User: What chemical problem does this N-acetyltransferase domain-containing protein pose for a nanobody?

Target: MTEYKDSLAESFKAGVTTVRNDKFHRYELHVDGELAVISQFLDKPGHIDFIHTETKPQFNGQGLAKVLAHFALDDVVASGKRIIPHCPYIAAYLKKHEGYEQDVDWPAEMPVGEPDNE

Starting nanobody: QVQLQESGGGLVQAGGSLRLSCKASGITLSDFSMTWYRQAPGKERELVALIFTSGRTFTVDSVKGRFTISRDNVQNTVYLEMNNLKPEDTAVYYCNAKHRWTFEDYWGQGTQVTVSS

Computed backbone of the complex, before any changes:
Amino acid sequence: MTEYKDSLAESFKAGVTTVRNDKFHRYELHVDGELAVISQFLDKPGHIDFIHTETKPQFNGQGLAKVLAHFALDDVVASGKRIIPHCPYIAAYLKKHEGYEQDVDWPAEMPVGEPDNE
Amino acid sequence: QVQLQESGGGLVQAGGSLRLSCKASGITLSDFSMTWYRQAPGKERELVALIFTSGRTFTVDSVKGRFTISRDNVQNTVYLEMNNLKPEDTAVYYCNAKHRWTFEDYWGQGTQVTVSS
């Protein structure tokens, strides 16, 4: 089973939709049509550089940011690009979850700040 | 109506400094992620620095250590301090405001920065 198929399966559970928004340079998670989580990136040659992840306050505590991170990281790998986790949330996610180790180029400076809400 | 107005550009010798300002009207900047982009002739527009609503910043590697983005929510203004300028920093610099939760996306008209050798 490919990482891409797992990403799509995650996007359809429980009224949740995940999508990549190239105009806004971010991955988005929507709950019943309302934007709930964003994960912003820079699209570089050979890399997707994640710079910010945030959950809308009314959706805090539901594990939605994990769902988006899984979708986004799988999508990056499926596209043949490598991951740079400048975003504190994505960096923390990668430290806790197996499967991406060979696809990550860690920044020389550790991400600063606290991971944003889930 | 929403307006972002950049200022502070100009001609400067290599190694010099400039401070760009982006003043907003019609929106409250504290609700927006603020980004400086630049575009050199014949090149695509590129992100330079970003400040999130939390105050956390991100700066691209090519200007890290030389450029600093900041905001003053009381003055409804975002700044770009540019130090140790190089000829390759020559570009039109644009201020951009993106709302996190709506699809609002506003741009200034740009300010020219020219760095002579």
């Amino acid at each position: 089973m490919t990482e891409y198929k797992d990403s799509l399966a995650e996007s359809f559970k429980a009224g949740v939709t995940t999508v990549r928004n190239d105009k806004f340079h971010r991955y988005e998670l929507h709950v019943d049509g309302e934007l709930a989580v964003i994960s912003q990136f820079l699209d570089k040659p050979g890399h997707i550089d994640f710079i910010h992840t945030e959950t809308k306050p009314q959706f805090n505590g539901q594990g939605l940011a994990k769902v988006l991170a899984h979708f986004a990281l799988d999508d990056v790998v499926a596209s043949g690009k490598r991951i740079i986790p400048h975003c504190p949330y994505i960096a923390a996610y990668l430290k806790k979850h197996e499967g991406y180790e060979q696809d990550v180029d860690w920044p020389a400076e550790m991400p600063v700040g606290e991971p944003d809400n889930e | 109506q929403v307006q972002l107005q950049e200022s502070g550009g100009g001609l400067v010798q290599a190694g010099g400094s400039l401070r760009l300002s982006c003043k907003a009207s019609g929106i409250t900047l504290s609700d927006f992620s603020m980004t400086w982009y630049r575009q050199a002739p014949g090149k695509e527009r590129e992100l330079v620095a970003l400040i999130f609503t939390s105050g956390r910043t991100f700066t691209v590697d090519s200007v890290k250590g030389r450029f600093t983005i900041s905001r003053d929510n009381v003055q409804n203004t975002v700044y770009l301090e540019m130090n140790n300028l190089k000829p390759e920093d020559t570009a039109v610099y644009y201020c951009n405001a993106k709302h996190r939760w709506t699809f609002e996306d506003y741009w200034g008209q740009g300010t020219q920065v020219t760095v002579s050798s």

Advisor: The site lies largely on strands and loops where greasy side chains sit among charged and polar ones. A binder has to cover the former without burying the latter unpartnered. All structures and binding effects here are predictions from modelled interfaces, not measurements. Numbering runs sequentially along each chain, with no antibody scheme.

User: With the starting nanobody as the reference, what does F52Y in CDR2 do?

Advisor: Predicted affinity falls sharply. Binder F52 rests against target I51 and H52, whereas the tyrosine mutant cannot be placed reliably. The added hydroxyl may lack room or a partner.

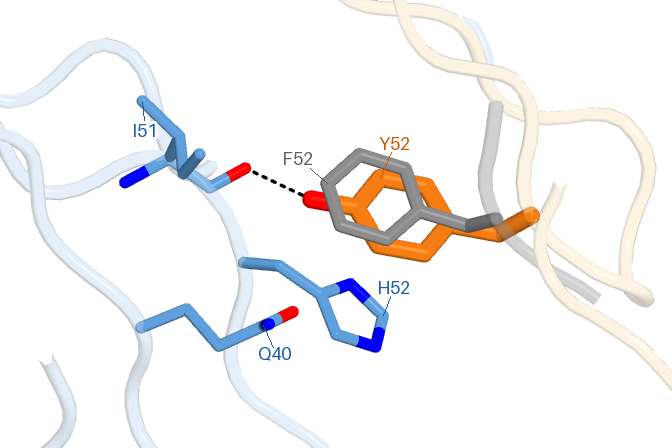
F52Y near target Q40, I51 and H52, with the old side chain gray, the new one orange and the target blue. In every panel, a dashed line is a polar contact in that particular model; the description keeps to bonds found in a majority of the models.

User: What about K98L in CDR3?

Advisor: It scores below the reference. The lysine has no lasting contact, and leucine only grazes target R26, I38 and Q40. The nanobody shifts, gaining some packing through its W101 and F103 but losing hydrogen bonds to target H52 and R26, apparently a poor trade.

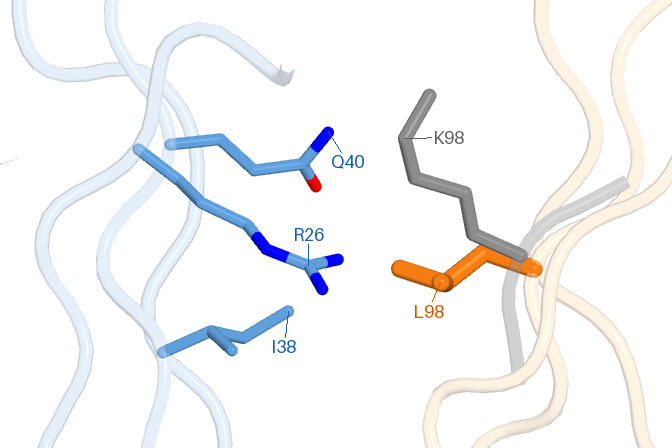
K98L near target R26, I38 and Q40, with the old binder overlaid on the new pose.

User: And F52G/D105S, in CDR2 and CDR3?

Advisor: This is expected to be a weaker binder. Glycine gives up the ring's packing on target I51 and only brushes H52 and D116, while binder position 105 engages the target in neither form. The pose moves, and binder W101 leaves target L35 and A36. The missing ring is a plausible cause, though the swaps are not separated.

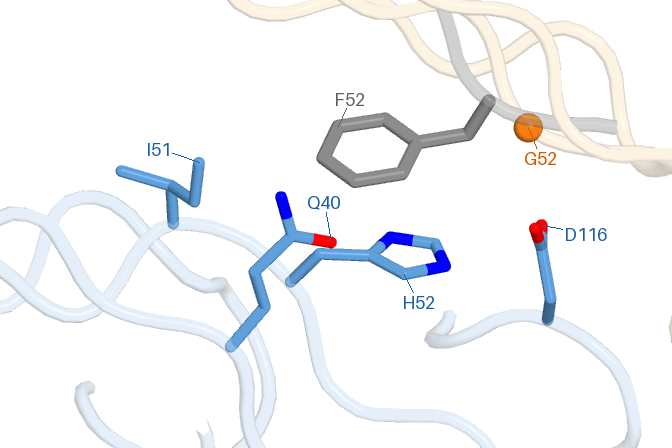
F52G beside target Q40, I51, H52 and D116.

User: How does S54D in CDR2 fare?

Advisor: Predicted affinity drops. The serine has no consistent target contact, and the mutant has no dependable pose, so contacts cannot explain the loss.

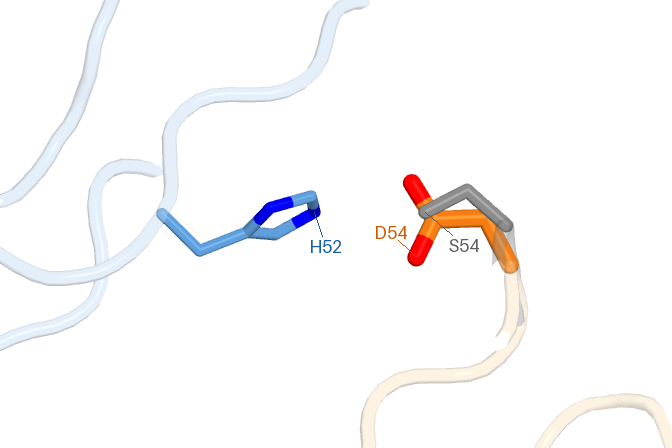
S54D near target H52.

User: What happens with F52Y and K98L together?

Advisor: The pair scores far below the reference. No trustworthy pose emerges, as with F52Y alone, so the leucine offers no rescue.

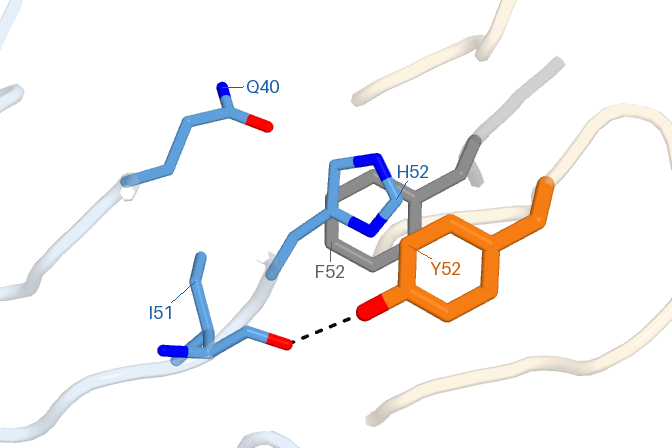
F52Y with target Q40, I51 and H52.

User: What does R100N in CDR3 do?

Advisor: Predicted affinity rises, and this becomes the reference. The arginine lies against target I38 and E54, forming a salt bridge with E54 and a backbone hydrogen bond to R26. Asparagine keeps the I38 packing and hydrogen-bonds to E54 instead. A short, neutral amide may satisfy that acid with less flexibility to lose and no positive charge near target R26.

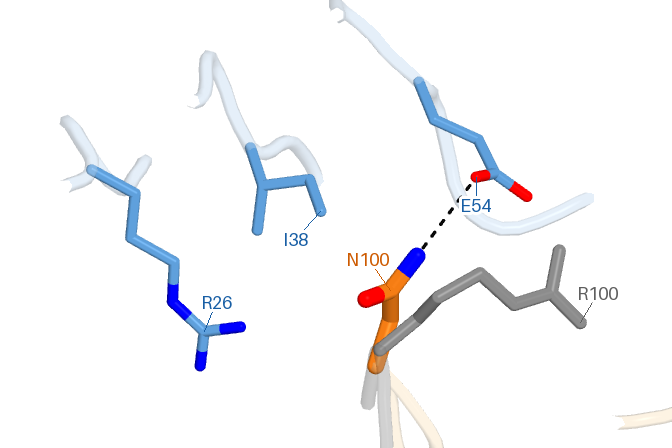
R100N among target R26, I38 and E54.

User: And F52M/D105T on that background?

Advisor: The mutant is expected to bind much more weakly. Methionine still meets target H52 but loses I51, while binder position 105 skims target F24 before and after. A flexible chain may cover this patch less well than a ring, although the threonine could contribute.

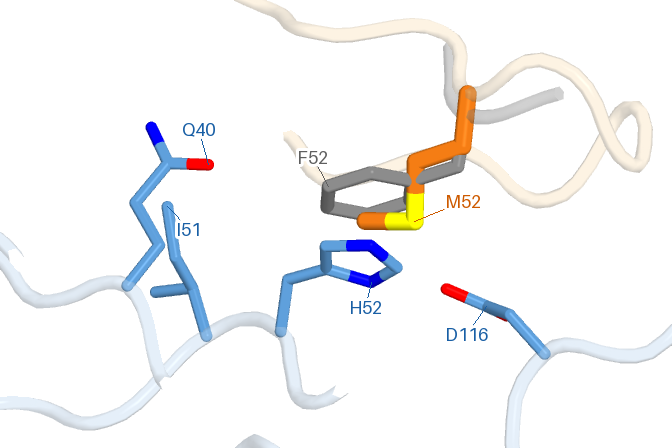
F52M near target Q40, I51, H52 and D116.

User: How does K98L behave alongside N100?

Advisor: It scores far below the reference. The lysine again has no firm contact, yet replacing it leaves the pose uncertain. It may support the shape of CDR3, but the contacts do not show this.

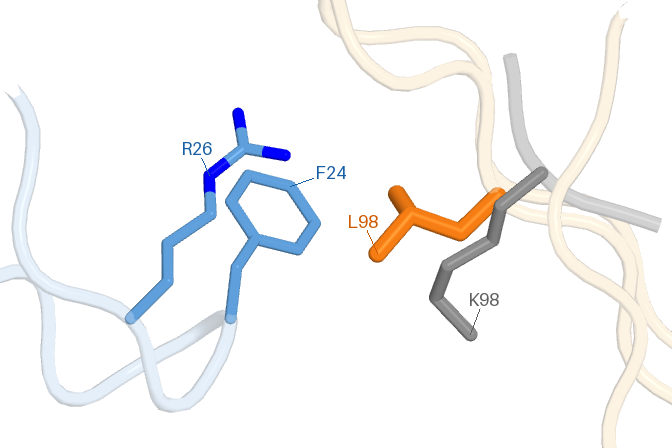
K98L near target F24 and R26.

User: What about T53I/F58L, both in CDR2?

Advisor: Predicted affinity falls. Binder F58 spans target L42, I51 and H86, but leucine reaches only I51. Isoleucine loses the threonine's faint contact with target E54, and binder R56 loses its hydrogen bond to target H52. Reduced coverage could explain it, but either swap may be responsible.

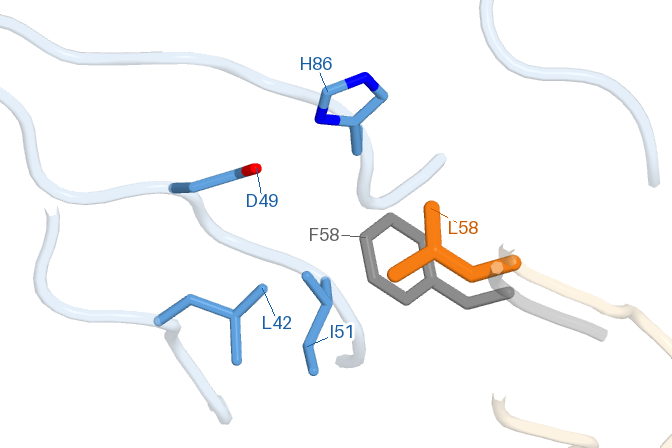
F58L with target L42, D49, I51 and H86.

User: And L50I in CDR2?

Advisor: A stronger binder is expected, so I50 joins N100 in the reference. Leucine just reaches target I51, and isoleucine lightly touches both I51 and Q40. That small difference hardly explains the gain; the β-branched side chain may suit the binder's strand.

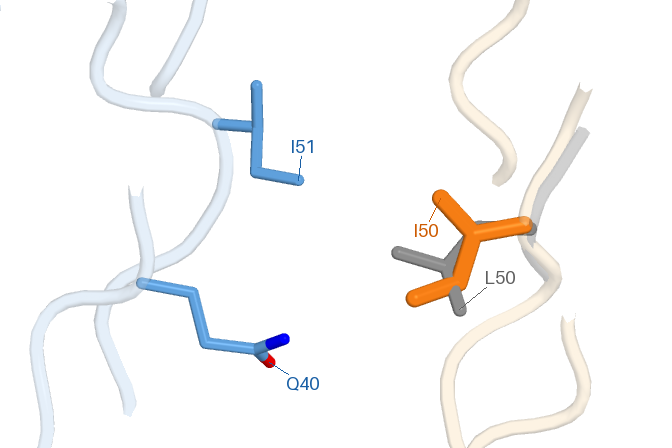
L50I beside target Q40 and I51.

User: What comes of F52P/F103N, in CDR2 and CDR3?

Advisor: It scores above the reference, and both swaps are carried forward. Proline keeps the packing on target I51 and H52, while asparagine retains only a glancing contact with target F24. Binder S33 gains a hydrogen bond to target Q40, and binder I50 settles onto L42 and I51 as binder F58 leaves L42. A compact, rigid ring may let its neighbours approach, though neither swap can be credited alone.

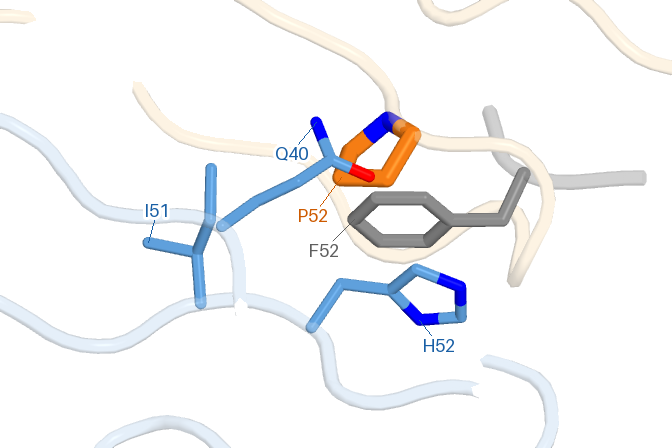
F52P with target Q40, I51 and H52.

User: What about S54E/H99D, in the same two loops?

Advisor: Predicted affinity falls steeply. In this reference, binder S54 shares a backbone-to-backbone hydrogen bond with target E114. Glutamate loses it and lies against target H52, while binder position 99 keeps its backbone bond to target R26. Despite new CDR3 hydrogen bonds, binder R56 comes off target P88, P111 and G113. Added negative charge may be unwelcome near the target's acidic tail.

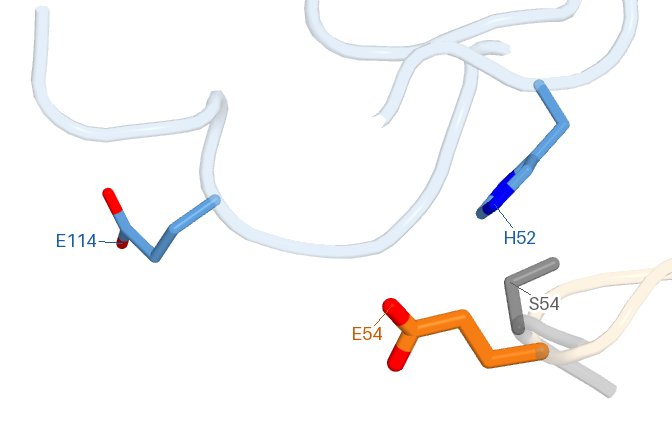
S54E near target H52 and E114.

User: And S54I by itself?

Advisor: That scores far below the reference. Isoleucine meets target E54 and forfeits the E114 backbone bond. Binder R56 gains a bond to the target V112 backbone but leaves P88, and binder P52 and T53 lose their holds on target I51 and H52, respectively. Since aspartate, glutamate and isoleucine all appear in lower-scoring mutants, size may matter here beyond charge.

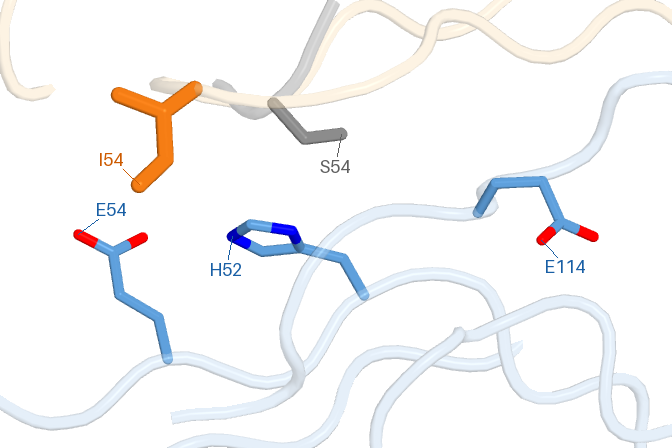
S54I among target H52, E54 and E114.

User: How does I50L/T102V, in CDR2 and CDR3, compare?

Advisor: A much weaker binder is expected. Leucine keeps target I51 but loses L42, while valine, like threonine, only brushes target F24 and R26. Binder P52, T53 and F58 also lose contacts. This agrees with the earlier preference for isoleucine, without excluding an effect of valine.

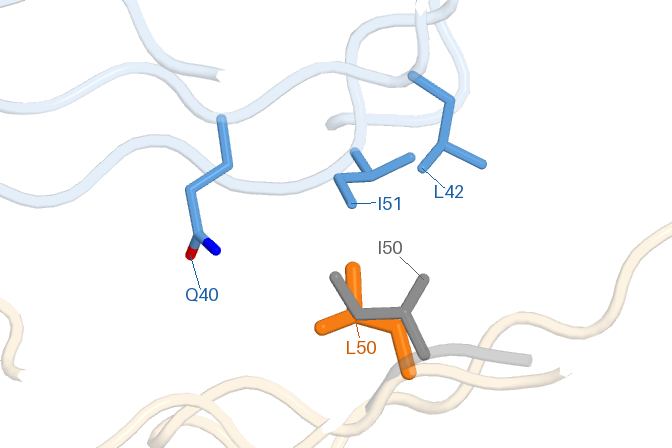
I50L near target Q40, L42 and I51.

User: And I50F/T102K?

Advisor: Predicted affinity is far lower. Phenylalanine meets target Q40, I51 and H52 but leaves L42. The lysine's backbone bonds to target R26, and binder K64 pairs with target E109. However, binder S33 and T53 lose their hydrogen bonds, and binder P52 comes off target I51. The large ring may crowd its neighbours, though the lysine's share is unknown.

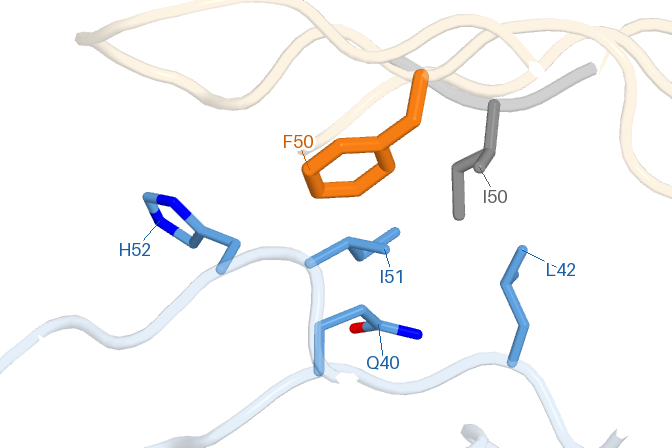
I50F with target Q40, L42, I51 and H52.

User: What does N103I in CDR3 do?

Advisor: Predicted affinity is essentially unchanged, and the reference keeps N103. Both side chains merely graze target F24, suggesting that polarity matters little here.

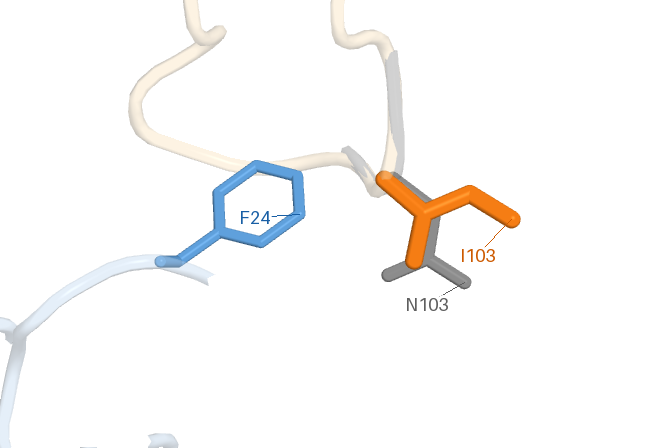
N103I beside target F24.

User: What about F58M/N100F?

Advisor: It scores far below the reference. Binder F58 covers target I51, H86 and P111, and binder N100 touches I38 and hydrogen-bonds to R26 and E54. The mutant has no reliable pose. It removes both a broad ring and a polar partner for target E54, and either loss could matter.

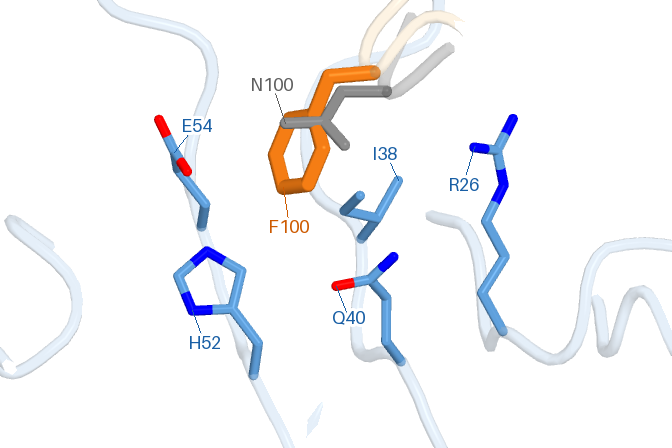
N100F among target R26, I38, Q40, H52 and E54.

User: And R56G in CDR2?

Advisor: Weaker binding is expected. The arginine hydrogen-bonds to the backbones of target I51 and E114, lies along P88, P111 and G113, and forms a salt bridge with D116. Glycine, with no side chain to do any of this, only skims target V112.

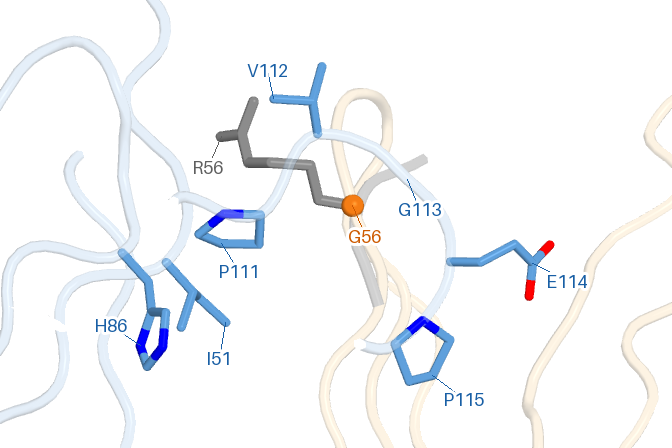
R56G with target I51, H86, P111, V112, G113, E114 and P115.

User: Which design comes out best overall?

Advisor: The one carrying L50I/F52P/R100N/F103N. Its predicted affinity is far above the starting nanobody's, and its interface is modelled with confidence.

Final nanobody: QVQLQESGGGLVQAGGSLRLSCKASGITLSDFSMTWYRQAPGKERELVAIIPTSGRTFTVDSVKGRFTISRDNVQNTVYLEMNNLKPEDTAVYYCNAKHNWTNEDYWGQGTQVTVSS

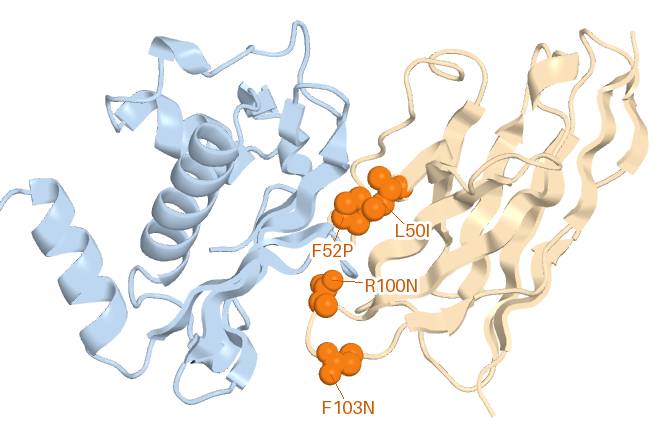
The whole final complex, with the target pale blue, the binder pale orange and the side chains that differ from the start as orange spheres.

User: So what does this target want from a binder?

Advisor: The predictions favor close hydrophobic coverage of target L42, I51 and H52, supplied by binder L47, a β-branched I50, a compact P52 and an aromatic F58. Around these, small polar side chains make hydrogen bonds: binder S33 to target Q40, and binder T53 to target H52 and E54. The target's acidic tail suits a small serine at binder position 54 and a long, positive arginine at 56.

In CDR3, the predictions favor a short amide at 100 facing target E54, and keeping K98, which ends up against target F24. Binder H99 and N100 bond to target R26 through their backbones. Binder W101 covers target L35 to I38 and E54 to K56, though no swap tests it, while binder position 103 accepts asparagine or isoleucine.

On the binder, the predictions argue against tyrosine at 52, acidic or bulky residues at 54, glycine at 56 and leucine at 98, and they prefer isoleucine to leucine at 50. With less certainty, because those swaps come in pairs, they also disfavor glycine or methionine at 52, phenylalanine at 50 or 100, and losing the ring at 58.